Our target is an HTH merR-type domain-containing protein from Hyphomicrobiales.

Here is the target sequence: MTDKVAGPEAIAALLTTRADLKGREHLSGGSVFRIGDLAQEFGVTLRTLRFYEGRGLLNPRRAGVTRLYGTEDRTRLRLILFGRRIGLTLAEMNLLIDLRRHDSGDEQLRALREKLAGKLDELEKKRAEIDTSLEELNVILSRLDSVKG

And here is the starting minibinder: MPELTEEQEKIVEEQYEKFKELYLEATGKEPDEEEVKGLLRKELRKNQASLKTKQDVYDLIFQVLDRNYGVLDIFSDEQFDKFIAQ

Structure prediction before any mutation:
């Protein structure tokens, strides 16, 4: 079970916050969202959603003049926002969304793996830098406290 | 280490001027020209293999500007439309 290749849904689940899960217990099974519902849930503008729709990353269905977003679009949006946060191109975001269409030997997927690994390394270095700054602040504060004495 | 093509450099210059104008209008502040163009050139160099059309270049520039300056959040709909229009 745990050894299967992760699909977009599994990756998006890793990005789900606890507040999202607890506050949405009534939305199981075929939830439908309007553009404003998604914008509010994810804290993004309507313009953001329309931009990604215009680039084909979100594919709402139509009911008359109304666009209806499903659970799949919600999953796509989570992956898109993850990609935005870490600096993926639109093409790389599409690779994440359609992981099941590519085998493990795909050159584009291999390049994405390398980019994500590089991003992880960058974040680890930034964390180390923050840890150093925190340590230095603790020493300074401790010294200031001892002056009071 | 591929350099930007002359066309790519022209697009960077063009898009920076559009961004500068709209960013000033939206925020009241001028962006740092050297910083912005540096970011754009850096990302374009990194992603040369995936830049197959002019639209790919425009899209990547937009993504870099949005990630660093929040273009999708700070521009009005009219400003956004002006920025992405060709």
């Amino acid at each position: 079970m745990t050894d299967k290749v992760a699909g977009p849904e599994a990756i998006a689940a890793l990005l789900t916050t606890r507040a999202d899960l607890k506050g949405r217990e009534h939305l199981s099974g075929g939830s439908v969202f309007r553009i404003g519902d998604l914008a509010q849930e994810f804290g993004v503008t309507l313009r953001t959603l329309r931009f990604y729709e215009g680039r084909g990353l979100l594919n709402p269905r139509r009911a008359g003049v109304t666009r209806l977003y499903g659970t799949e679009d919600r999953t796509r949006l989570r992956l898109i926002l993850f990609g935005r946060r870490i600096g993926l191109t639109l093409a790389e975001m599409n690779l994440l969304i359609d992981l099941r269409r590519h085998d493990s030997g795909d050159e584009q997927l291999r390049a994405l793996r390398e980019k994500l690994a590089g991003k992880l390394d960058e974040l680890e270095k930034k964390r180390a830098e923050i840890d150093t700054s925190l340590e230095e602040l603790n020493v300074i504060l401790s010294r200031l406290d001892s002056v009071k004495g | 280490m591929p350099e930007l093509t002359e066309e790519q450099e022209k697009i960077v210059e063009e898009q920076y001027e559009k961004f500068k104008e709209l960013y000033l209008e939206a925020t009241g502040k001028e962006p740092d020209e050297e910083e912005v163009k540096g970011l754009l050139r850096k990302e374009l160099r990194k992603n040369q293999a995936s830049l197959k059309t002019k639209q790919d270049v425009y899209d990547l520039i937009f993504q870099v500007l949005d990630r660093n300056y929040g273009v999708l959040d700070i521009f009005s709909d009219e400003q956004f439309d002006k920025f992405i229009a060709q």

Every structure and binding effect you will meet is a prediction from modelled interfaces, and none has been measured.

We begin by modifying the binder with Q55K/Q63T/D77I, and its predicted affinity falls sharply. In the starting design, Q55 on helix 3 grazes target R55, Q63 on the same helix hydrogen-bonds to the backbone of target L88 and L90, and D77 on helix 4 forms a salt bridge with target R47. The variant has no reliable pose, so we can only infer the trouble: lysine faces a like charge, threonine is shorter, and isoleucine cannot form a salt bridge.

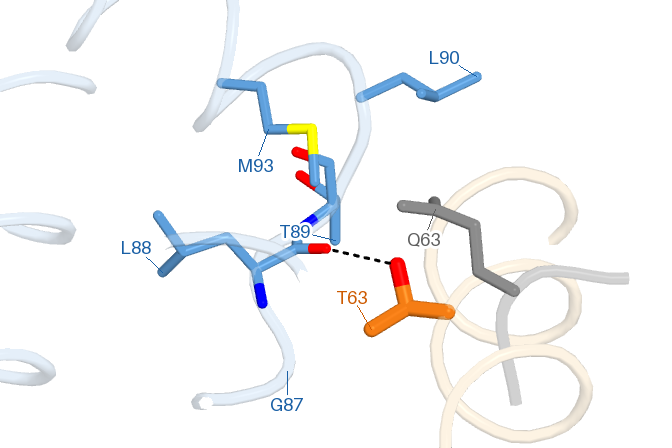
Q63T is shown beside target G87, L88, T89, L90 and M93, with the old side chain gray, the new one orange and the target's residues blue. These views use one predicted model apiece and draw its polar contacts as dashes; only those that persist from model to model count as bonds in the text.

The effect of S50D on predicted binding is favorable. The serine, on helix 2, has no steady contact, whereas aspartate forms a salt bridge with target K115. Binder K46 also pairs with target E122. These gains apparently outweigh the like charge of nearby target E92 and the loss of a bridge between binder D73 and target R84. We carry S50D forward.

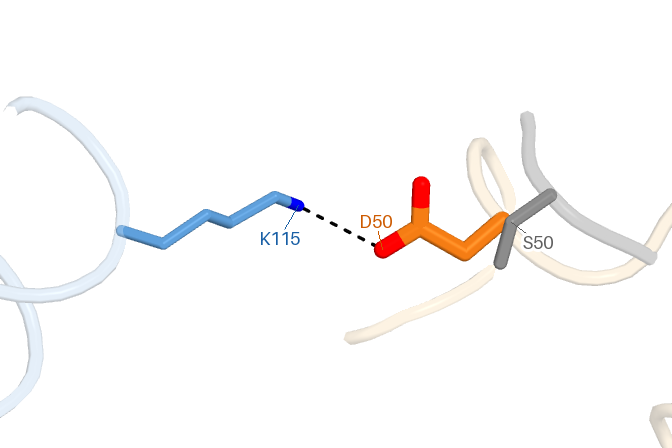
Here is S50D with target K115.

The binder bearing M1G is predicted to perform like the best design so far. Neither methionine nor glycine at this end of the chain holds a contact with the target. Binder K46 gains some packing on target E122, to no clear benefit, and we keep methionine.

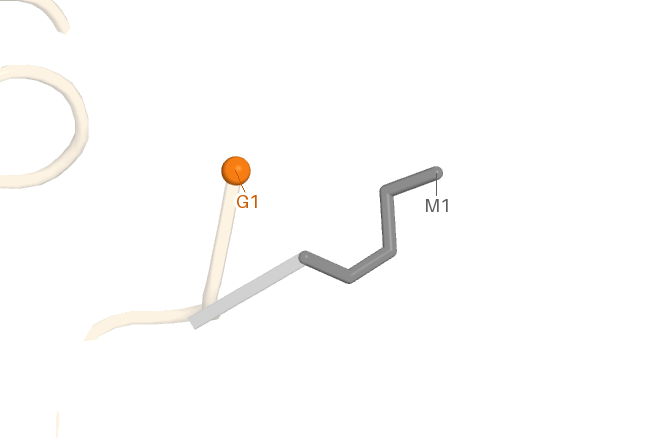
This is M1G, with no target residue close enough to draw.

With Q86N at the other end, computed affinity holds steady. The amide side chain gets shorter, but neither version engages the target. Elsewhere, binder L60 settles against target T89, and the mutation is not retained.

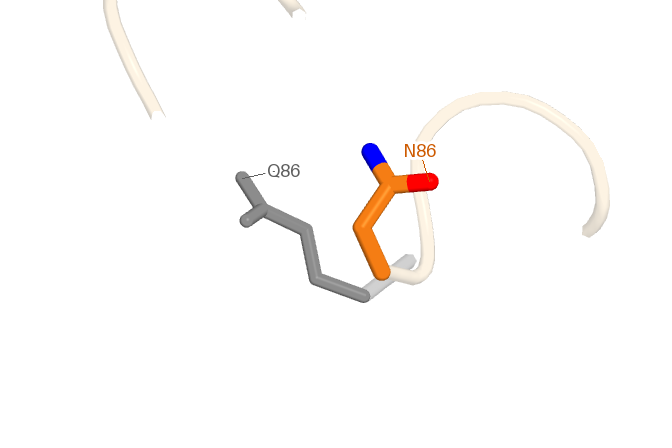
We see Q86N, with no target residue within drawing range.

The effect of L60I/F75H/S76A on modelled binding is strongly detrimental. On helix 3, I60 packs against target T89, which leucine only brushed. But in the loop before helix 4, H75 loses the backbone hydrogen bond that F75 made to target R47, while position 76 remains marginal. Binder D77 loses its packing on target R47 and its bridge to target R50, and binder F80 leaves target F51. The loop and helix may have shifted together, though we cannot blame any single mutation.

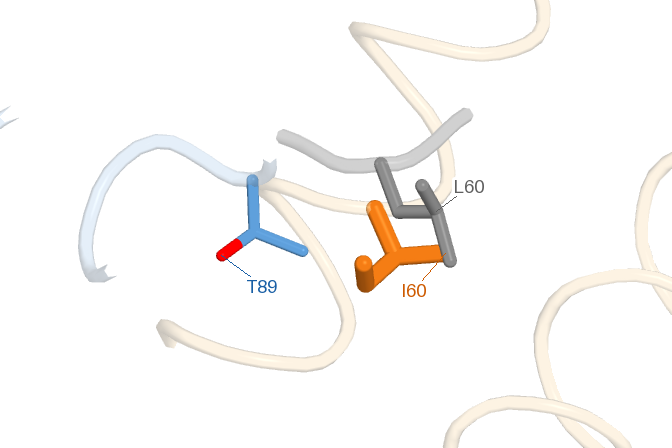
Here is L60I next to target T89.

The binder bearing L60V/D73E/D77A falls far behind the best design so far in predicted binding. V60 loses a faint contact with target T89, and the longer E73, in the loop, reaches target R84 to form a salt bridge. Alanine at 77, however, gives up the aspartate's bridges to target R47 and R50. Removing that acid is a plausible cause, although it is not tested alone.

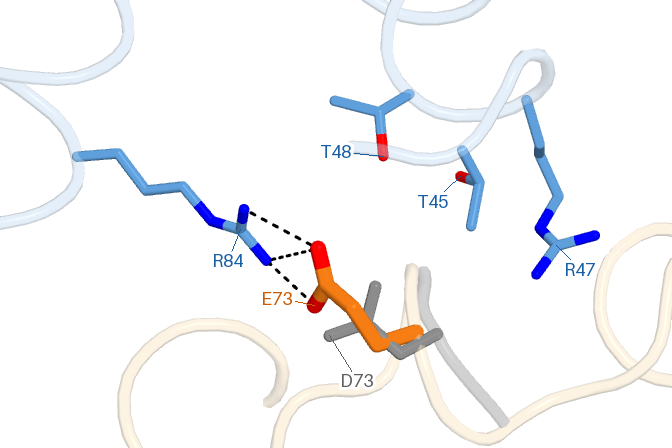
D73E appears with target T45, R47, T48 and R84.

When we introduce V36A, predicted affinity stays about where it was. This helix 2 position makes no steady target contact with either side chain, so trimming it removes nothing from the interface. We keep valine.

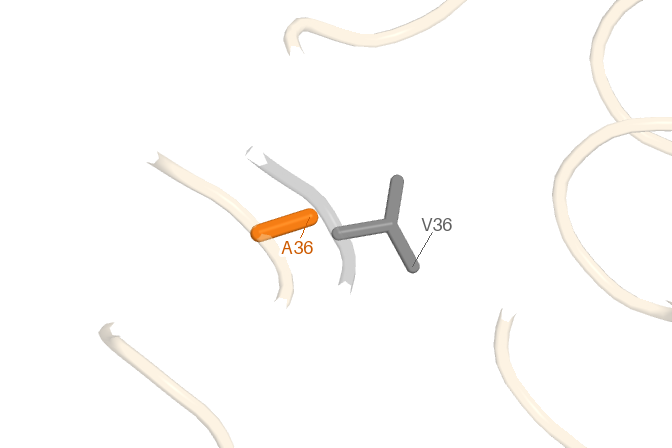
This is V36A, with no target residue near enough to show.

The effect of L24K on computed binding is neutral. A hydrophobic residue on helix 1 becomes charged, but neither form engages the target. Binder K46 again gains packing on target E122, and our best design still carries only S50D.

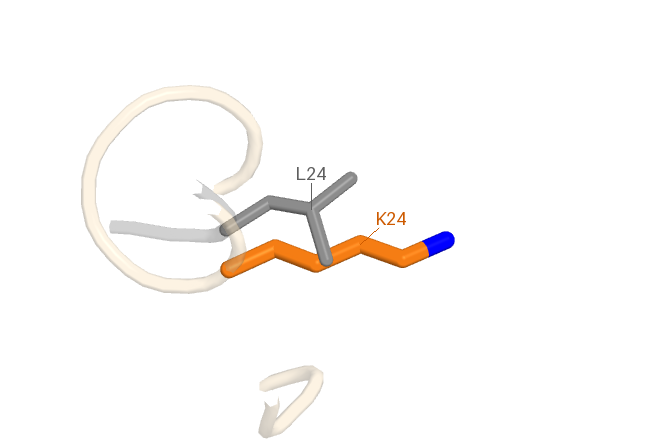
L24K is shown, with no target residue close enough to include.

The binder bearing L24K/L60V/L72M outperforms the best design so far in the predictions. K24 stays off the interface, and V60, like leucine, only grazes target T89. In the loop, L72 was packing on target R47 and T48. Methionine does the same and also reaches target F51, as leucine did in the starting design. Its backbone keeps the hydrogen bond to target R47 but loses the one to target T45. Binder S76 gains a backbone hydrogen bond to that arginine, while binder D77 stops packing on it. A flexible, greasy side chain may fit this patch well, but we cannot separate its effect from those of its companions. All three mutations go forward.

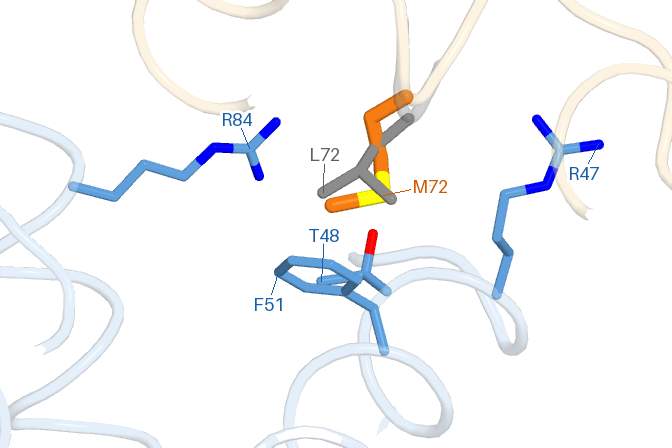
Here is L72M among target R47, T48, F51 and R84.

Now we modify the binder with Q63E, and its predicted affinity drops steeply. Glutamate still packs on target T89 and L90 and hydrogen-bonds to the L90 backbone, but the bond to the L88 backbone is gone. Glutamine's amide can both donate and accept hydrogen bonds, whereas a carboxylate only accepts, which probably explains the loss. Binder M72 also moves from target R47 toward Y52 and R84, and a restored bridge from binder D73 to target R84 does not compensate. Glutamine stays.

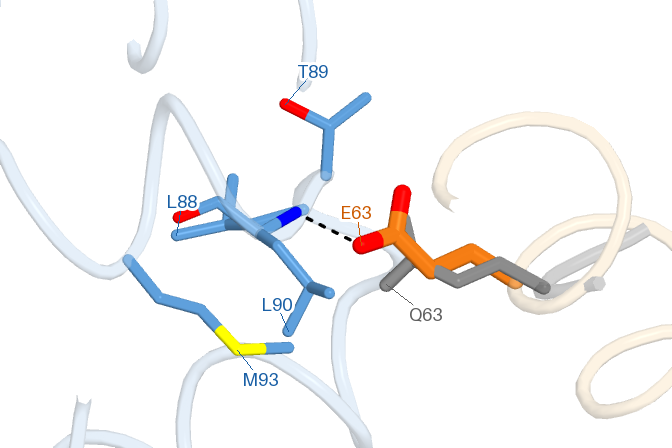
Q63E is drawn with target L88, T89, L90 and M93.

The effect of R67E on predicted binding is negligible. We have reversed a charge on helix 3, but in this design neither side chain holds a target contact, so there is no pairing to disturb. We leave the arginine in place.

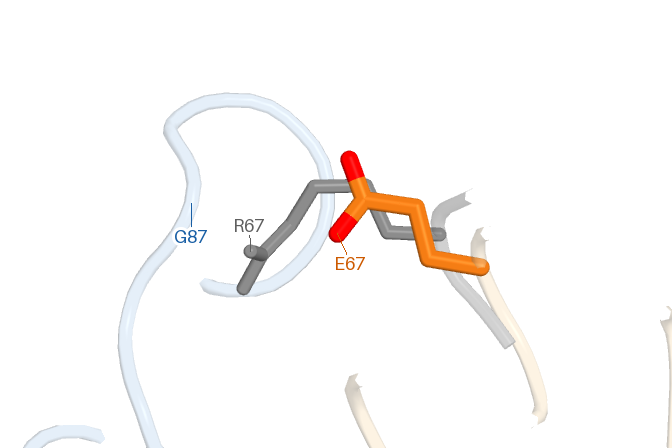
We see R67E near target G87.

The binder bearing F62L/V71L/M72E is predicted to underperform the best design so far by a wide margin. L62 on helix 3 still packs on target F51, and loop position 71 still only skims target R47. E72 gains hydrogen bonds to target T45 and T48 and a salt bridge with target R84, but abandons methionine's packing on target R47, T48 and F51. Binder S76 also loses its backbone bond. The new polar contacts may not repay the lost hydrophobic cover, and the smaller residue at 62 could contribute too.

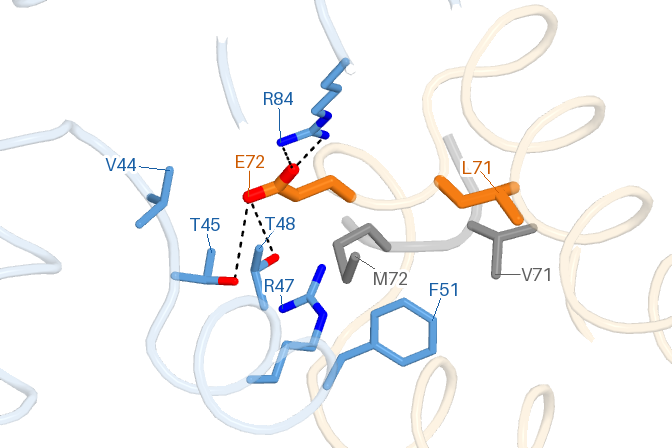
M72E and V71L are shown with target V44, T45, R47, T48, F51 and R84.

With F80I, the binder's modelled affinity falls a long way. On helix 4, phenylalanine lies against target R47 and F51, and a flat ring suits both an arginine and another aromatic. Isoleucine hardly reaches the arginine and misses F51. Binder M72 and S76 also lose packing and a hydrogen bond to target R47, respectively, although binder D77 gains packing there. Hydrophobicity alone seems insufficient, and we keep the ring.

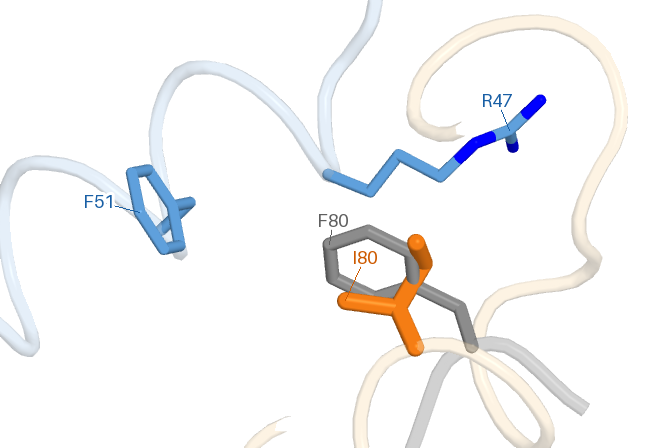
Here is F80I beside target R47 and F51.

The effect of M72Y on predicted binding is severely detrimental. Tyrosine keeps the backbone hydrogen bond to target R47, but packs on target T48 and R84, leaving the R47 and F51 surfaces that methionine covered. Binder S76 loses its backbone bond as well. The rigid ring probably cannot settle where an aliphatic chain does, so methionine stays.

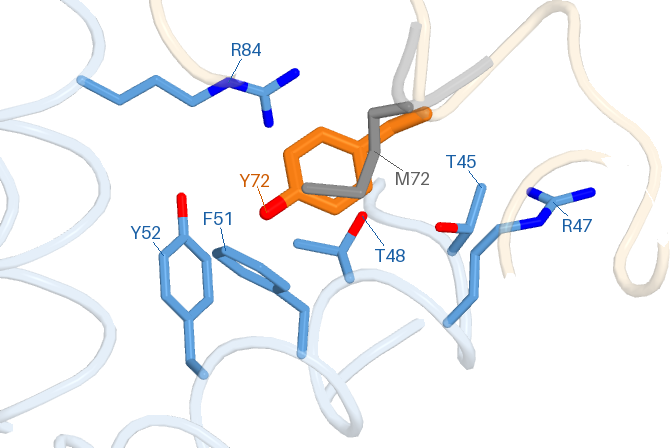
M72Y appears among target T45, R47, T48, F51, Y52 and R84.

The binder bearing D59E does far worse than the best design so far in computed binding. Aspartate, on helix 3, forms a salt bridge with target R55 and packs on target L90. Glutamate keeps the charge and adds just one methylene, yet no dependable pose emerges. We cannot inspect its contacts, but this suggests that length matters here as well as charge.

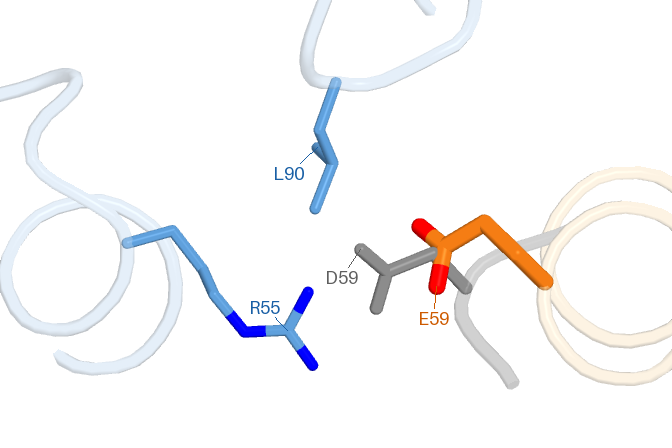
This is D59E with target R55 and L90.

We modify the binder with K46Y/F62W/F80E, and its predicted affinity plunges. The mutations remove the lysine that pairs with target E122, enlarge the ring resting on target F51, and put a charge where F80 covered target R47 and F51. Again the pose is too uncertain to read. Losing F80 is costly in the isoleucine variant, so it is a reasonable suspect, but the others may share the blame.

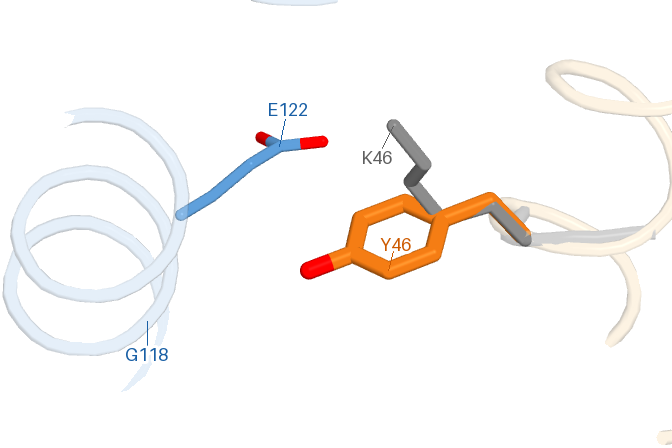
K46Y is shown near target G118 and E122, with the variant laid onto the earlier design's pose.

The effect of K46L/F75M/D77E on predicted binding is unfavorable. Leucine at 46 cannot keep the salt bridge to target E122 and scarcely contacts it. M75 preserves the backbone hydrogen bond to target R47, and E77 bridges to both target R47 and R50. Binder F80 and D81 also engage target R50, and binder N47 packs on target T89. Even so, the variant loses ground, perhaps through the missing lysine, though these mutations are not separated.

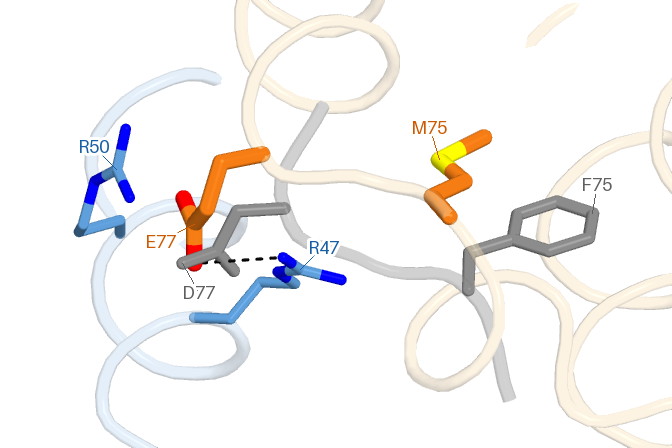
D77E and F75M are drawn with target R47 and R50.

Our best design overall therefore carries L24K/S50D/L60V/L72M. It has a confidently modelled interface and is predicted to bind far better than the starting design.

Here is its sequence: MPELTEEQEKIVEEQYEKFKELYKEATGKEPDEEEVKGLLRKELRKNQADLKTKQDVYDVIFQVLDRNYGVMDIFSDEQFDKFIAQ

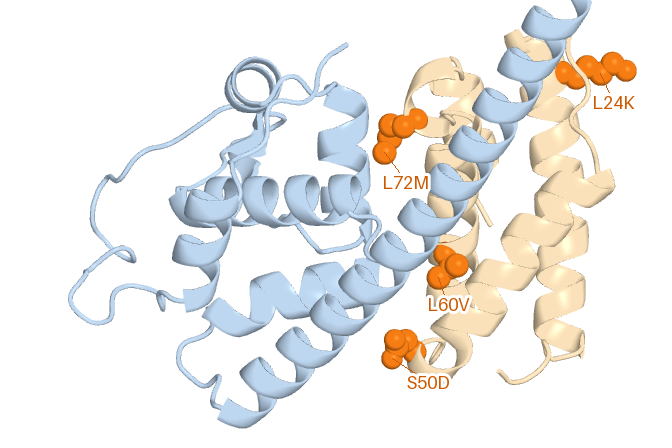
The whole final complex is shown with the target pale blue, the binder pale orange and the side chains that differ from the start as orange spheres.

So what does this target want? Around target R47, T48 and F51, the predictions favor close hydrophobic packing: a flexible aliphatic residue such as methionine at binder position 72, and phenylalanine at 80. F62 also covers target F51, though it is never changed alone. The binder's loop backbone at 72, 75 and 76 should stay placed to hydrogen-bond with target R47. At binder position 63, the predictions favor glutamine, whose amide meets the backbone of target L88 and L90.

Around these contacts, the favored design matches charges. Binder D50 pairs with target K115, D59 with target R55, D66 with target R84, D77 with target R47, and K46 with target E122. Single mutations support the choices at 50 and 59, the evidence at 46 and 77 comes from combinations, and 66 is untested.

The predictions argue against lengthening D59, charging Q63, replacing the ring of F80 or putting tyrosine at 72, and, less directly, against an acid at 72 or a nonpolar residue at 77. Binder positions 1, 24, 36, 67 and 86 tolerate the mutations tried with little predicted effect. And an extra salt bridge is no guarantee, since several variants gain one and are still predicted to bind worse.